# Antibody mutations against a Legionella coiled-coil protein

The target is a coiled-coil protein from Legionella, or possibly one domain of it. The site is mostly helical, with charged side chains lying beside a patch of hydrophobic ones.

Target sequence: MNNASDNQSQEELTHFDERTPQSIIQLDRKLREMKSEVEMKLNDPSSYTGDDKEVYFQKLAKLSEEINEAIKSLEALVKMVDIQDEEFKKDFYESDVMKEFNESVTKSFDKLPE

The binder is an antibody Fv, with this starting sequence: VH: QVQLQESGPGLVKPSETLSLTCTVSGFEIDFFLLHWVRQAPGKGLEWLGVIAPFETTFYNTPFTSRLTISVDTSKNQFSLKLSSVTAADTAVYYCARSSEDFLDHWGQGTLVTVSS VL: EIVLTQSPDFQSVTPKEKVTITCRASQSVGSDLHWYQQKPDQSPKLLIKHASTLASGIPSRFSGSGSGTDFTLTINSLEAEDAATYYCQQGYQLPLTFGQGTKLEIK

All structures here are computational predictions, and each outcome is computed from the modelled interface rather than measured. Numbering is sequential along each chain and follows no antibody scheme. Binder residues are marked heavy-chain or light-chain, and unmarked residues belong to the target. Each design is made from, and compared with, the best design so far, called the parent.

## Lys79 and the CDR-H3 loop

Q: Light-chain D32N changes a CDR-L1 aspartate that forms a salt bridge with target Lys79. What is the expected effect on binding?

A: It is expected to diminish binding, so the parent stays. The model cannot place this design reliably. Asparagine keeps the shape of aspartate without its charge, which suggests that the attraction to Lys79 matters here.

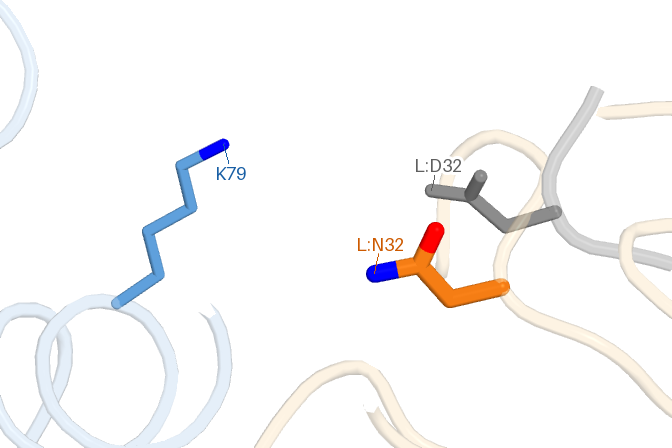
Light-chain D32N beside target Lys79, with the old side chain gray, the new one orange and target residues blue. Only one of the repeated predictions is pictured each time, with dashes for its possible hydrogen bonds; the text counts only contacts that most of the models share.

Q: Heavy-chain S99Q replaces a CDR-H3 serine that touches and hydrogen-bonds to target Glu69, while its backbone bonds to that of Ser73. Is it predicted to be affinity-enhancing, affinity-reducing or affinity-neutral?

A: Affinity-neutral in the prediction, and it is not kept. Glutamine only grazes Glu69 and Lys72, and heavy-chain Glu100 loses its salt bridge to Lys72. The contacts do not explain why these losses cost so little.

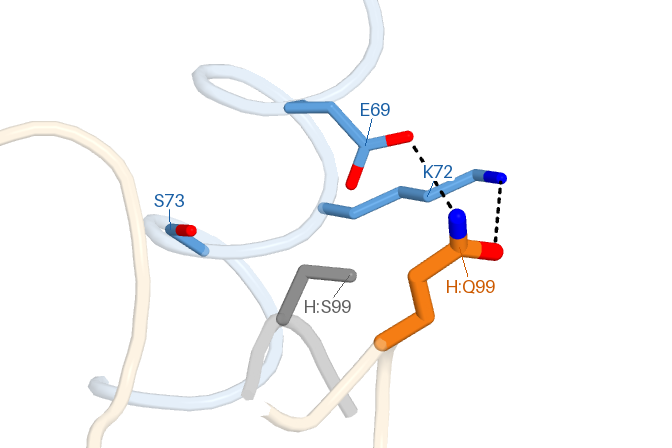
Heavy-chain S99Q with target Glu69, Lys72 and Ser73.

Q: Heavy-chain D101L replaces a CDR-H3 aspartate that is salt-bridged to target Lys79. True or false: this design is predicted to bind less tightly than the parent.

A: False; it is predicted to bind more tightly and becomes the parent. Leucine brushes Met80. Heavy-chain Phe54 trades Glu100 for Met98, heavy-chain Phe31 leaves Glu66, light-chain Gly91 loses its hydrogen bond to Lys79, and heavy-chain Asp104 nears the like-charged Glu69. These shifts hardly explain a gain, but leucine may avoid the cost of stripping water from a charge beside the nonpolar Met80.

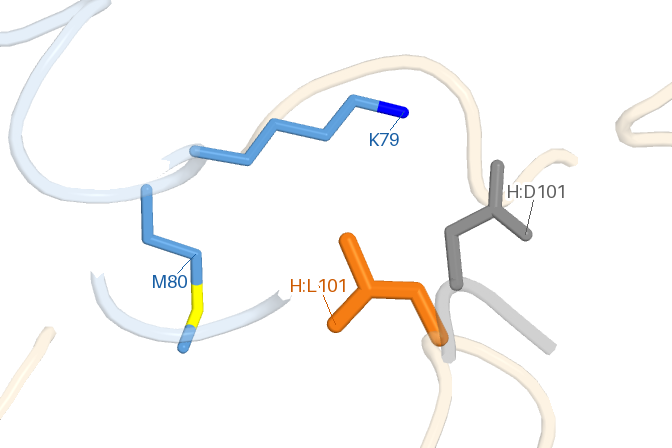
Heavy-chain D101L with target Lys79 and Met80.

## CDR-H2 and the hydrophobic patch

Q: Heavy-chain T57W changes a CDR-H2 threonine that just reaches target Phe88. Is predicted binding better afterwards, or not?

A: It is predicted to be far worse, and the mutation is dropped. No dependable binding arrangement emerges. The large indole ring may not fit between heavy-chain Thr56 and heavy-chain Phe58, which both rest on the target.

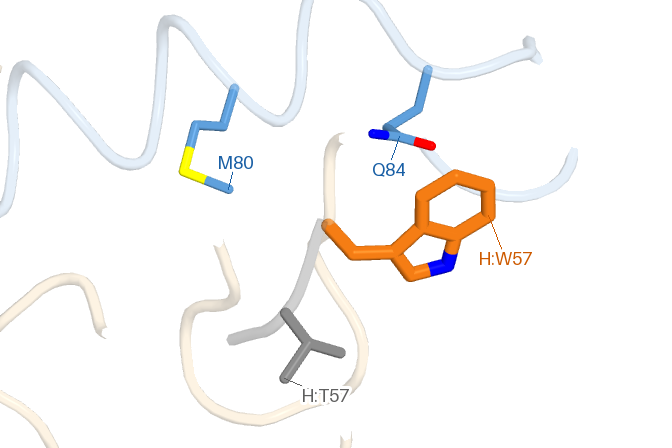
Heavy-chain T57W with target Met80 and Gln84.

Q: Heavy-chain F58K replaces a CDR-H2 ring that lies against target Leu77, Met80, Val81, Gln84 and Phe88. How does the design compare with the parent?

A: Its computed binding is far worse, so the parent stands. The new contacts are uncertain, but a flexible, charged lysine is probably a poor substitute for a flat ring on this largely nonpolar surface.

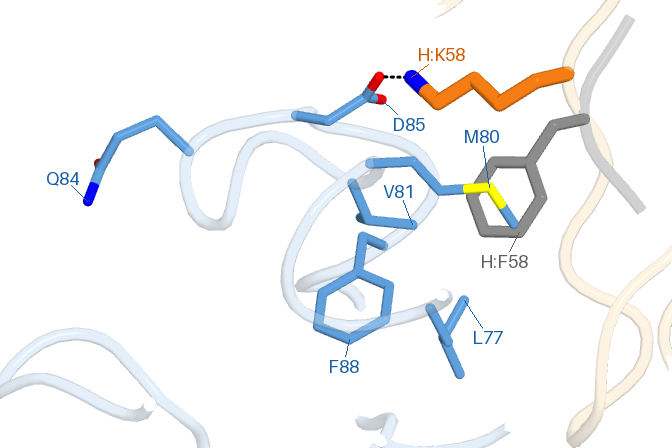
Heavy-chain F58K with target Leu77, Met80, Val81, Gln84 and Phe88.

Q: Heavy-chain F54S/S98R changes a CDR-H2 phenylalanine touching target Leu77, Met98 and Phe101, and a CDR-H3 serine grazing Ser73. What effect on binding is expected?

A: The pair is expected to diminish binding greatly and is discarded. The model finds no convincing placement. Serine gives up nonpolar surface and arginine may crowd the helix near Ser73, but their effects cannot be separated.

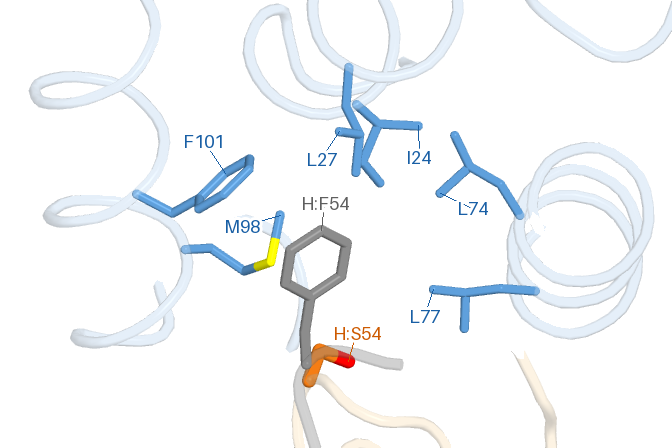
Heavy-chain F54S, laid onto the parent's pose, with target residues including Leu77, Met98 and Phe101.

## Around the helix bearing Glu69 and Lys72

Q: F32Y/Q93N changes heavy-chain Phe32, which rests on target Glu69 from CDR-H1, and light-chain Gln93, a CDR-L3 residue with no lasting target contact. How would you categorise its predicted effect on affinity?

A: It is predicted to be affinity-enhancing, and both mutations pass into the new parent. Tyrosine still rests on Glu69, and asparagine lightly touches Ile83. A hydroxyl may suit this acidic stretch of the target, although neither mutation can be credited alone.

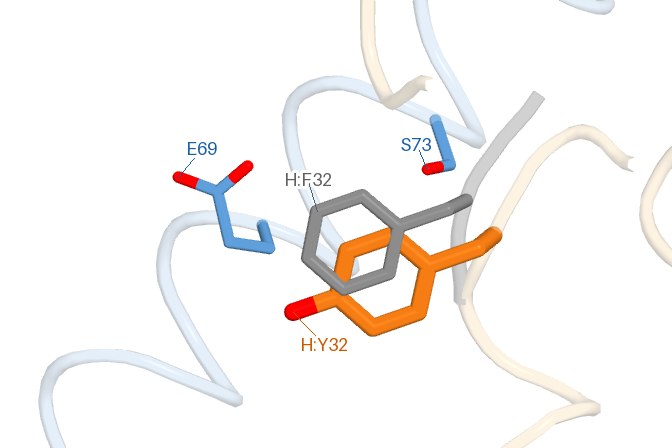
Heavy-chain F32Y with target Glu69 and Ser73.

Q: Heavy-chain E100W replaces a CDR-H3 glutamate that lies along target Lys72 and forms a salt bridge with it. True or false: predicted binding is less tight than the parent's.

A: True, it is predicted to bind far less tightly and is set aside. Tryptophan settles against Glu75, Ala76 and Lys79 instead. CDR-H1 gains contacts with Lys62, Glu66 and Ser73, while heavy-chain Ala52 loses Leu77. The added contacts apparently cannot repay the lost charge pair and the shift in fit.

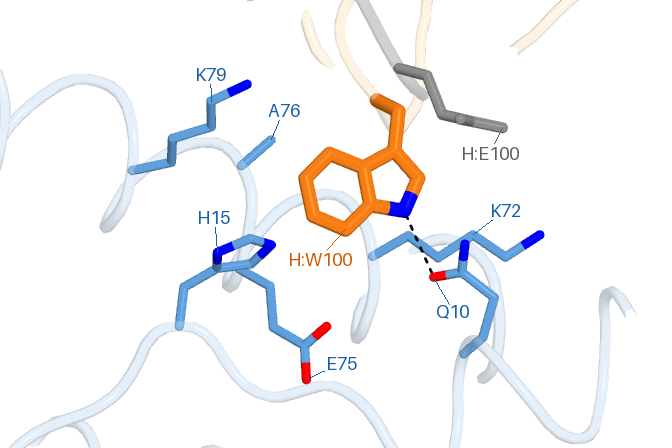
Heavy-chain E100W with target Lys72, Glu75, Ala76 and Lys79.

Q: Heavy-chain L101M changes the CDR-H3 leucine, which in this parent sits against target Lys79 and Met80. Is modelled binding better, or not?

A: Not better; modelled binding is about unchanged, and leucine stays. Methionine keeps only the Met80 contact, while heavy-chain Pro53 gains one with Phe101. Either nonpolar side chain seems adequate beside Met80.

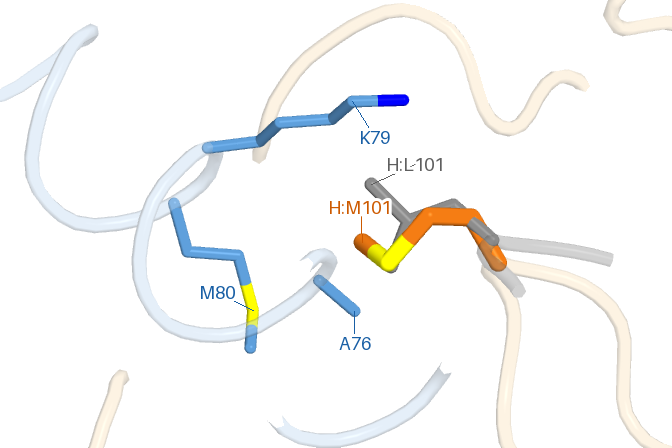
Heavy-chain L101M with target Ala76, Lys79 and Met80.

## The CDR-H1 and CDR-H2 surface

Q: Heavy-chain F54W enlarges the CDR-H2 ring that now contacts target Leu77 and Phe101. How does binding compare with the parent's?

A: The design is predicted to bind worse and is not kept. Tryptophan leaves Leu77 and spreads over Val97, Glu100, Phe101 and Ser104, while CDR-H1 gains contacts with Lys62 and Glu66. Touching more residues need not help: the bulky ring may strain the loop or partly bury the target's charged Glu100.

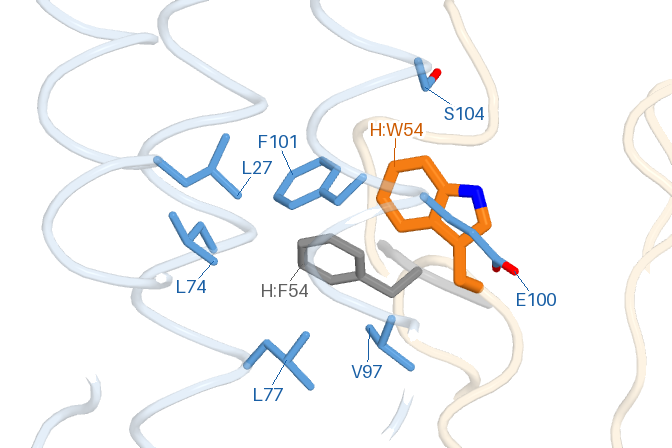
Heavy-chain F54W with target Leu77, Val97, Glu100, Phe101 and Ser104.

Q: Heavy-chain L33I moves the branch point of a CDR-H1 side chain that touches target Met80. In short, what should happen to binding?

A: Essentially no effect is expected, and the parent remains. Isoleucine also touches Met80, probably doing the same job. CDR-H1 gains contacts with Lys62 and Glu66, while heavy-chain Ala52 loses Leu77.

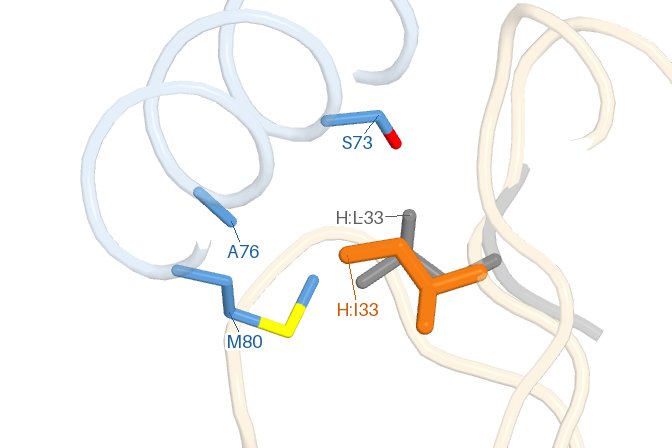
Heavy-chain L33I with target Ser73, Ala76 and Met80.

Q: Heavy-chain F54V/T56W alters two CDR-H2 residues, the phenylalanine on target Leu77 and Phe101 and the threonine on Leu77 and Phe92. Is it computed to enhance affinity, reduce it or leave it alone?

A: It is computed to be strongly affinity-reducing and is discarded. No trustworthy structure of the complex results. Tryptophan may overfill the space that threonine occupies, but valine could also be responsible.

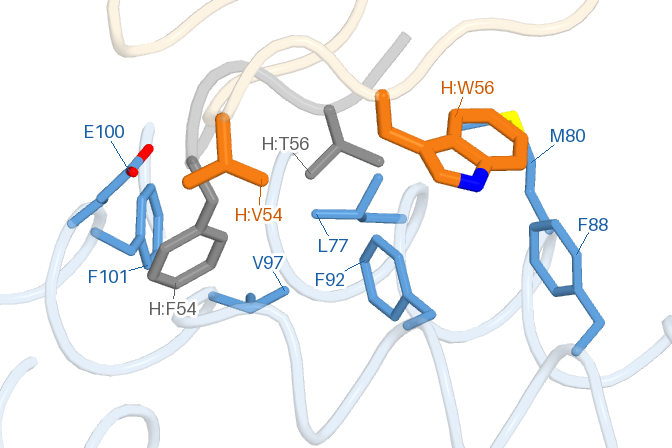
Heavy-chain F54V/T56W with target residues including Leu77, Phe88, Phe92 and Phe101.

Q: Heavy-chain Y32W replaces the CDR-H1 tyrosine resting on target Glu69. True or false: the design is expected to bind less tightly than the parent.

A: False; predicted binding is roughly equal, and tyrosine stays. Tryptophan also rests on Glu69, and heavy-chain Phe31 and heavy-chain Pro53 gain contact with Phe101. The position seems to have room for different aromatic rings.

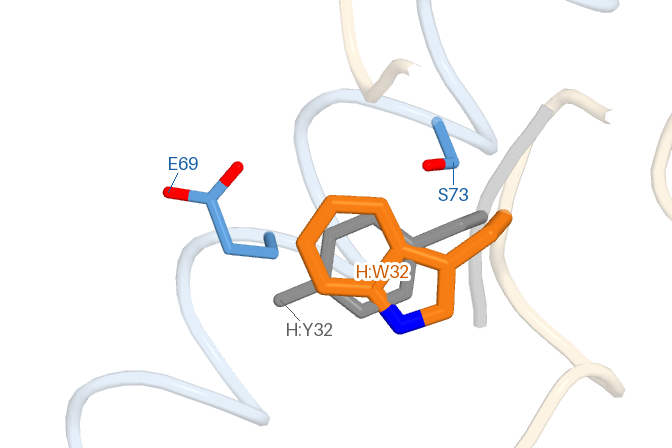
Heavy-chain Y32W with target Glu69 and Ser73.

Q: Heavy-chain F54G removes the CDR-H2 side chain that contacts target Leu77 and Phe101. Is predicted binding better, or not?

A: Yes, it is predicted to be better, and this design becomes the parent. Glycine only skims Val97, Met98 and Phe101. Heavy-chain Glu28 gains a salt bridge to Lys111 and a backbone hydrogen bond to Glu66, and the backbone of heavy-chain Gly26 bonds to Lys62.

Those backbone bonds also appear with F54W, so they cannot explain the gain alone. Glycine may let the loop turn more easily after heavy-chain Pro53. Tryptophan lacks that freedom, as do the serine and valine tried in double mutants.

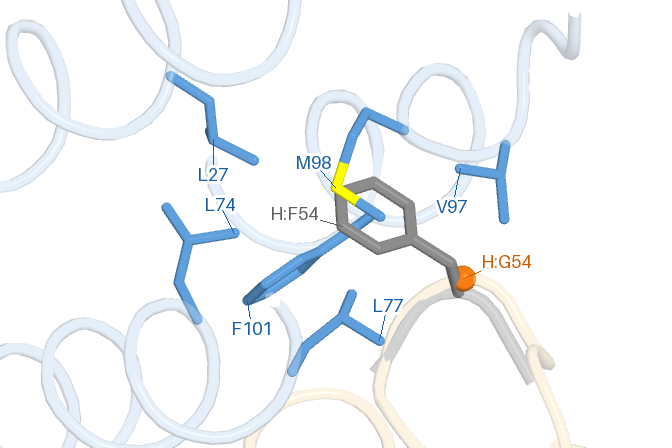
Heavy-chain F54G with target Leu77, Val97, Met98 and Phe101.

## Along the target helix from Glu66 to Val81

Q: Heavy-chain S99M replaces the CDR-H3 serine that hydrogen-bonds to target Glu69, touches Glu69 and Lys72, and pairs backbones with Ser73. How does the design compare with the parent?

A: It is predicted to bind far worse and is dropped. Its position on the target is unresolved. Since the similarly sized glutamine is tolerated in an earlier parent, the likelier problem is losing a side chain able to donate hydrogen bonds among charged neighbours.

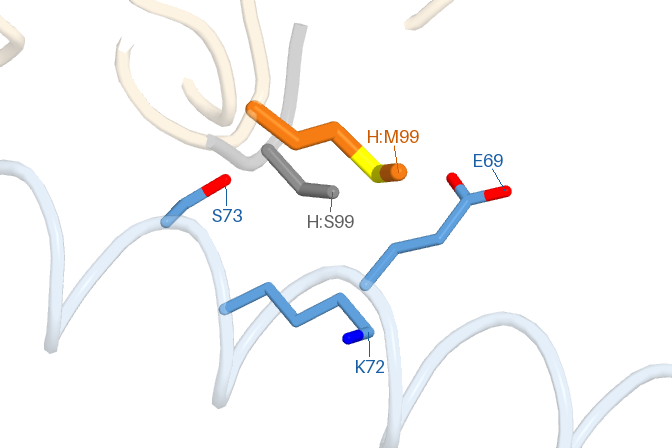
Heavy-chain S99M with target Glu69, Lys72 and Ser73.

Q: Heavy-chain F31T replaces a CDR-H1 phenylalanine that sits among target Glu66, Ala70, Phe101, Ser104, Val105 and Ser108, with its backbone bonded to Ser73. What is the expected effect?

A: It is expected to diminish binding sharply, so the parent stays. The model settles on no reliable complex. Threonine is probably too short to bridge the two helical stretches as the ring does.

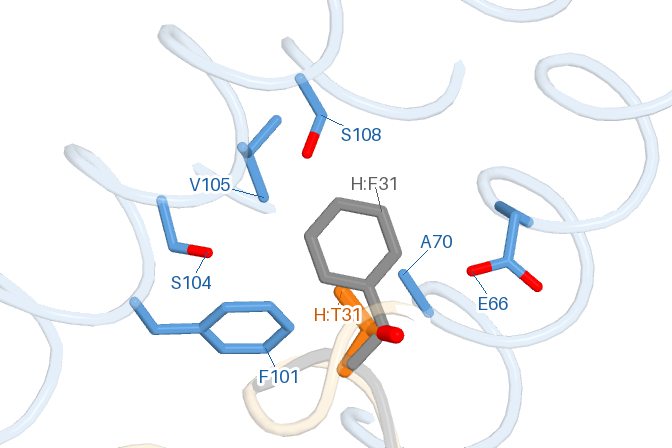
Heavy-chain F31T, laid onto the parent's pose, with target Glu66, Ala70, Phe101, Ser104, Val105 and Ser108.

Q: Light-chain G91E adds an acidic side chain to a CDR-L3 residue whose backbone hydrogen-bonds to target Lys79. Is its predicted effect on affinity enhancing, reducing or neutral?

A: It is predicted to be affinity-neutral and is not kept. Glutamate retains the backbone bond and adds a salt bridge to Lys79, but heavy-chain Leu101 loses contact with that lysine. With light-chain Asp32 already paired to Lys79, another acid may add little.

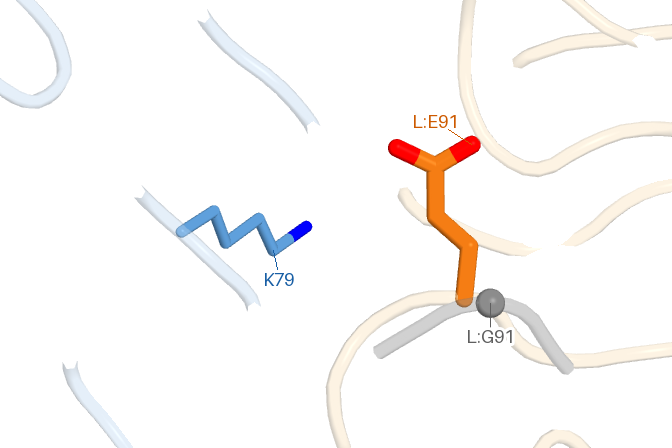
Light-chain G91E with target Lys79.

Q: Heavy-chain F58W enlarges the CDR-H2 ring lying on target Leu77, Met80, Val81, Gln84 and Phe88. True or false: modelled binding is weaker than the parent's.

A: True, it is predicted to bind less tightly, and phenylalanine stays. Tryptophan reaches the same residues, but heavy-chain Val50, Ala52 and Pro53 lose their respective contacts with target Met80, Leu77 and Ser73. The larger ring probably props the rest of the loop away from the helix.

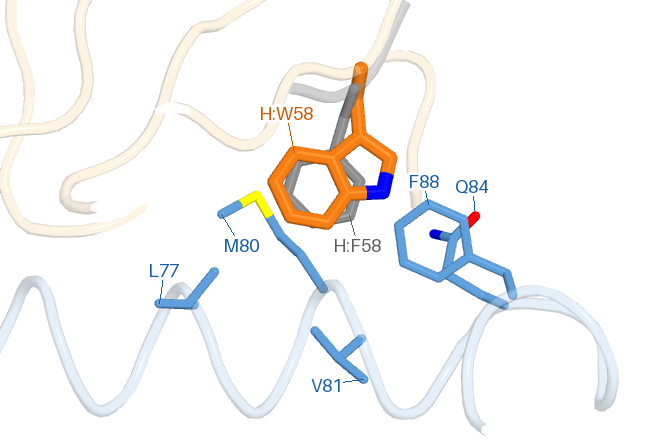
Heavy-chain F58W with target Leu77, Met80, Val81, Gln84 and Phe88.

## The whole interface

The best design carries heavy-chain F32Y/F54G/D101L and light-chain Q93N. It is predicted to bind far better than the starting design, and its interface is modelled with confidence.

Its sequence: VH: QVQLQESGPGLVKPSETLSLTCTVSGFEIDFYLLHWVRQAPGKGLEWLGVIAPGETTFYNTPFTSRLTISVDTSKNQFSLKLSSVTAADTAVYYCARSSELFLDHWGQGTLVTVSS VL: EIVLTQSPDFQSVTPKEKVTITCRASQSVGSDLHWYQQKPDQSPKLLIKHASTLASGIPSRFSGSGSGTDFTLTINSLEAEDAATYYCQQGYNLPLTFGQGTKLEIK

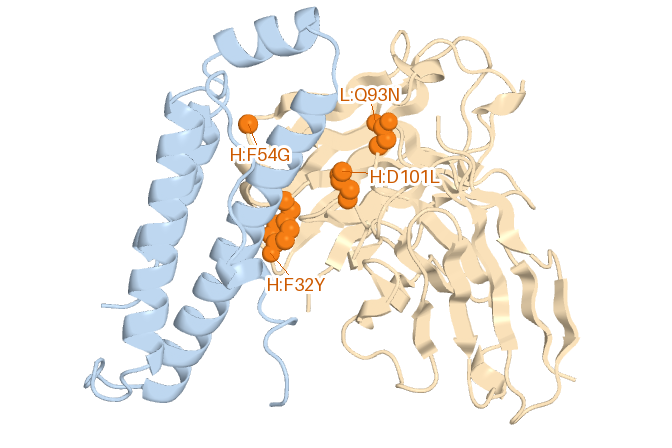
The final complex, with the target pale blue, the binder pale orange and side chains that differ from the start as orange spheres.

The predictions favor a binder anchored by two phenylalanines. Heavy-chain Phe31 spans the helical stretches bearing target Ala70 and Phe101, and heavy-chain Phe58 covers the patch around Leu77, Met80 and Phe88. Beside these anchors, they favor acids at light-chain 32 and heavy-chain 100, paired with target Lys79 and Lys72, and a polar residue at heavy-chain 99. Heavy-chain 101 does better with leucine or methionine than with another acid, and heavy-chain 54 does best with glycine. Heavy-chain 32 accepts tyrosine or tryptophan against Glu69.

The predictions disfavor a small residue at heavy-chain 31, lysine at heavy-chain 58, methionine at heavy-chain 99 and loss of the charge at light-chain 32. They also disfavor tryptophan at heavy-chain 54, 57, 58 or 100: on this target, matching size and polarity to the local surface appears to count for more than adding bulk.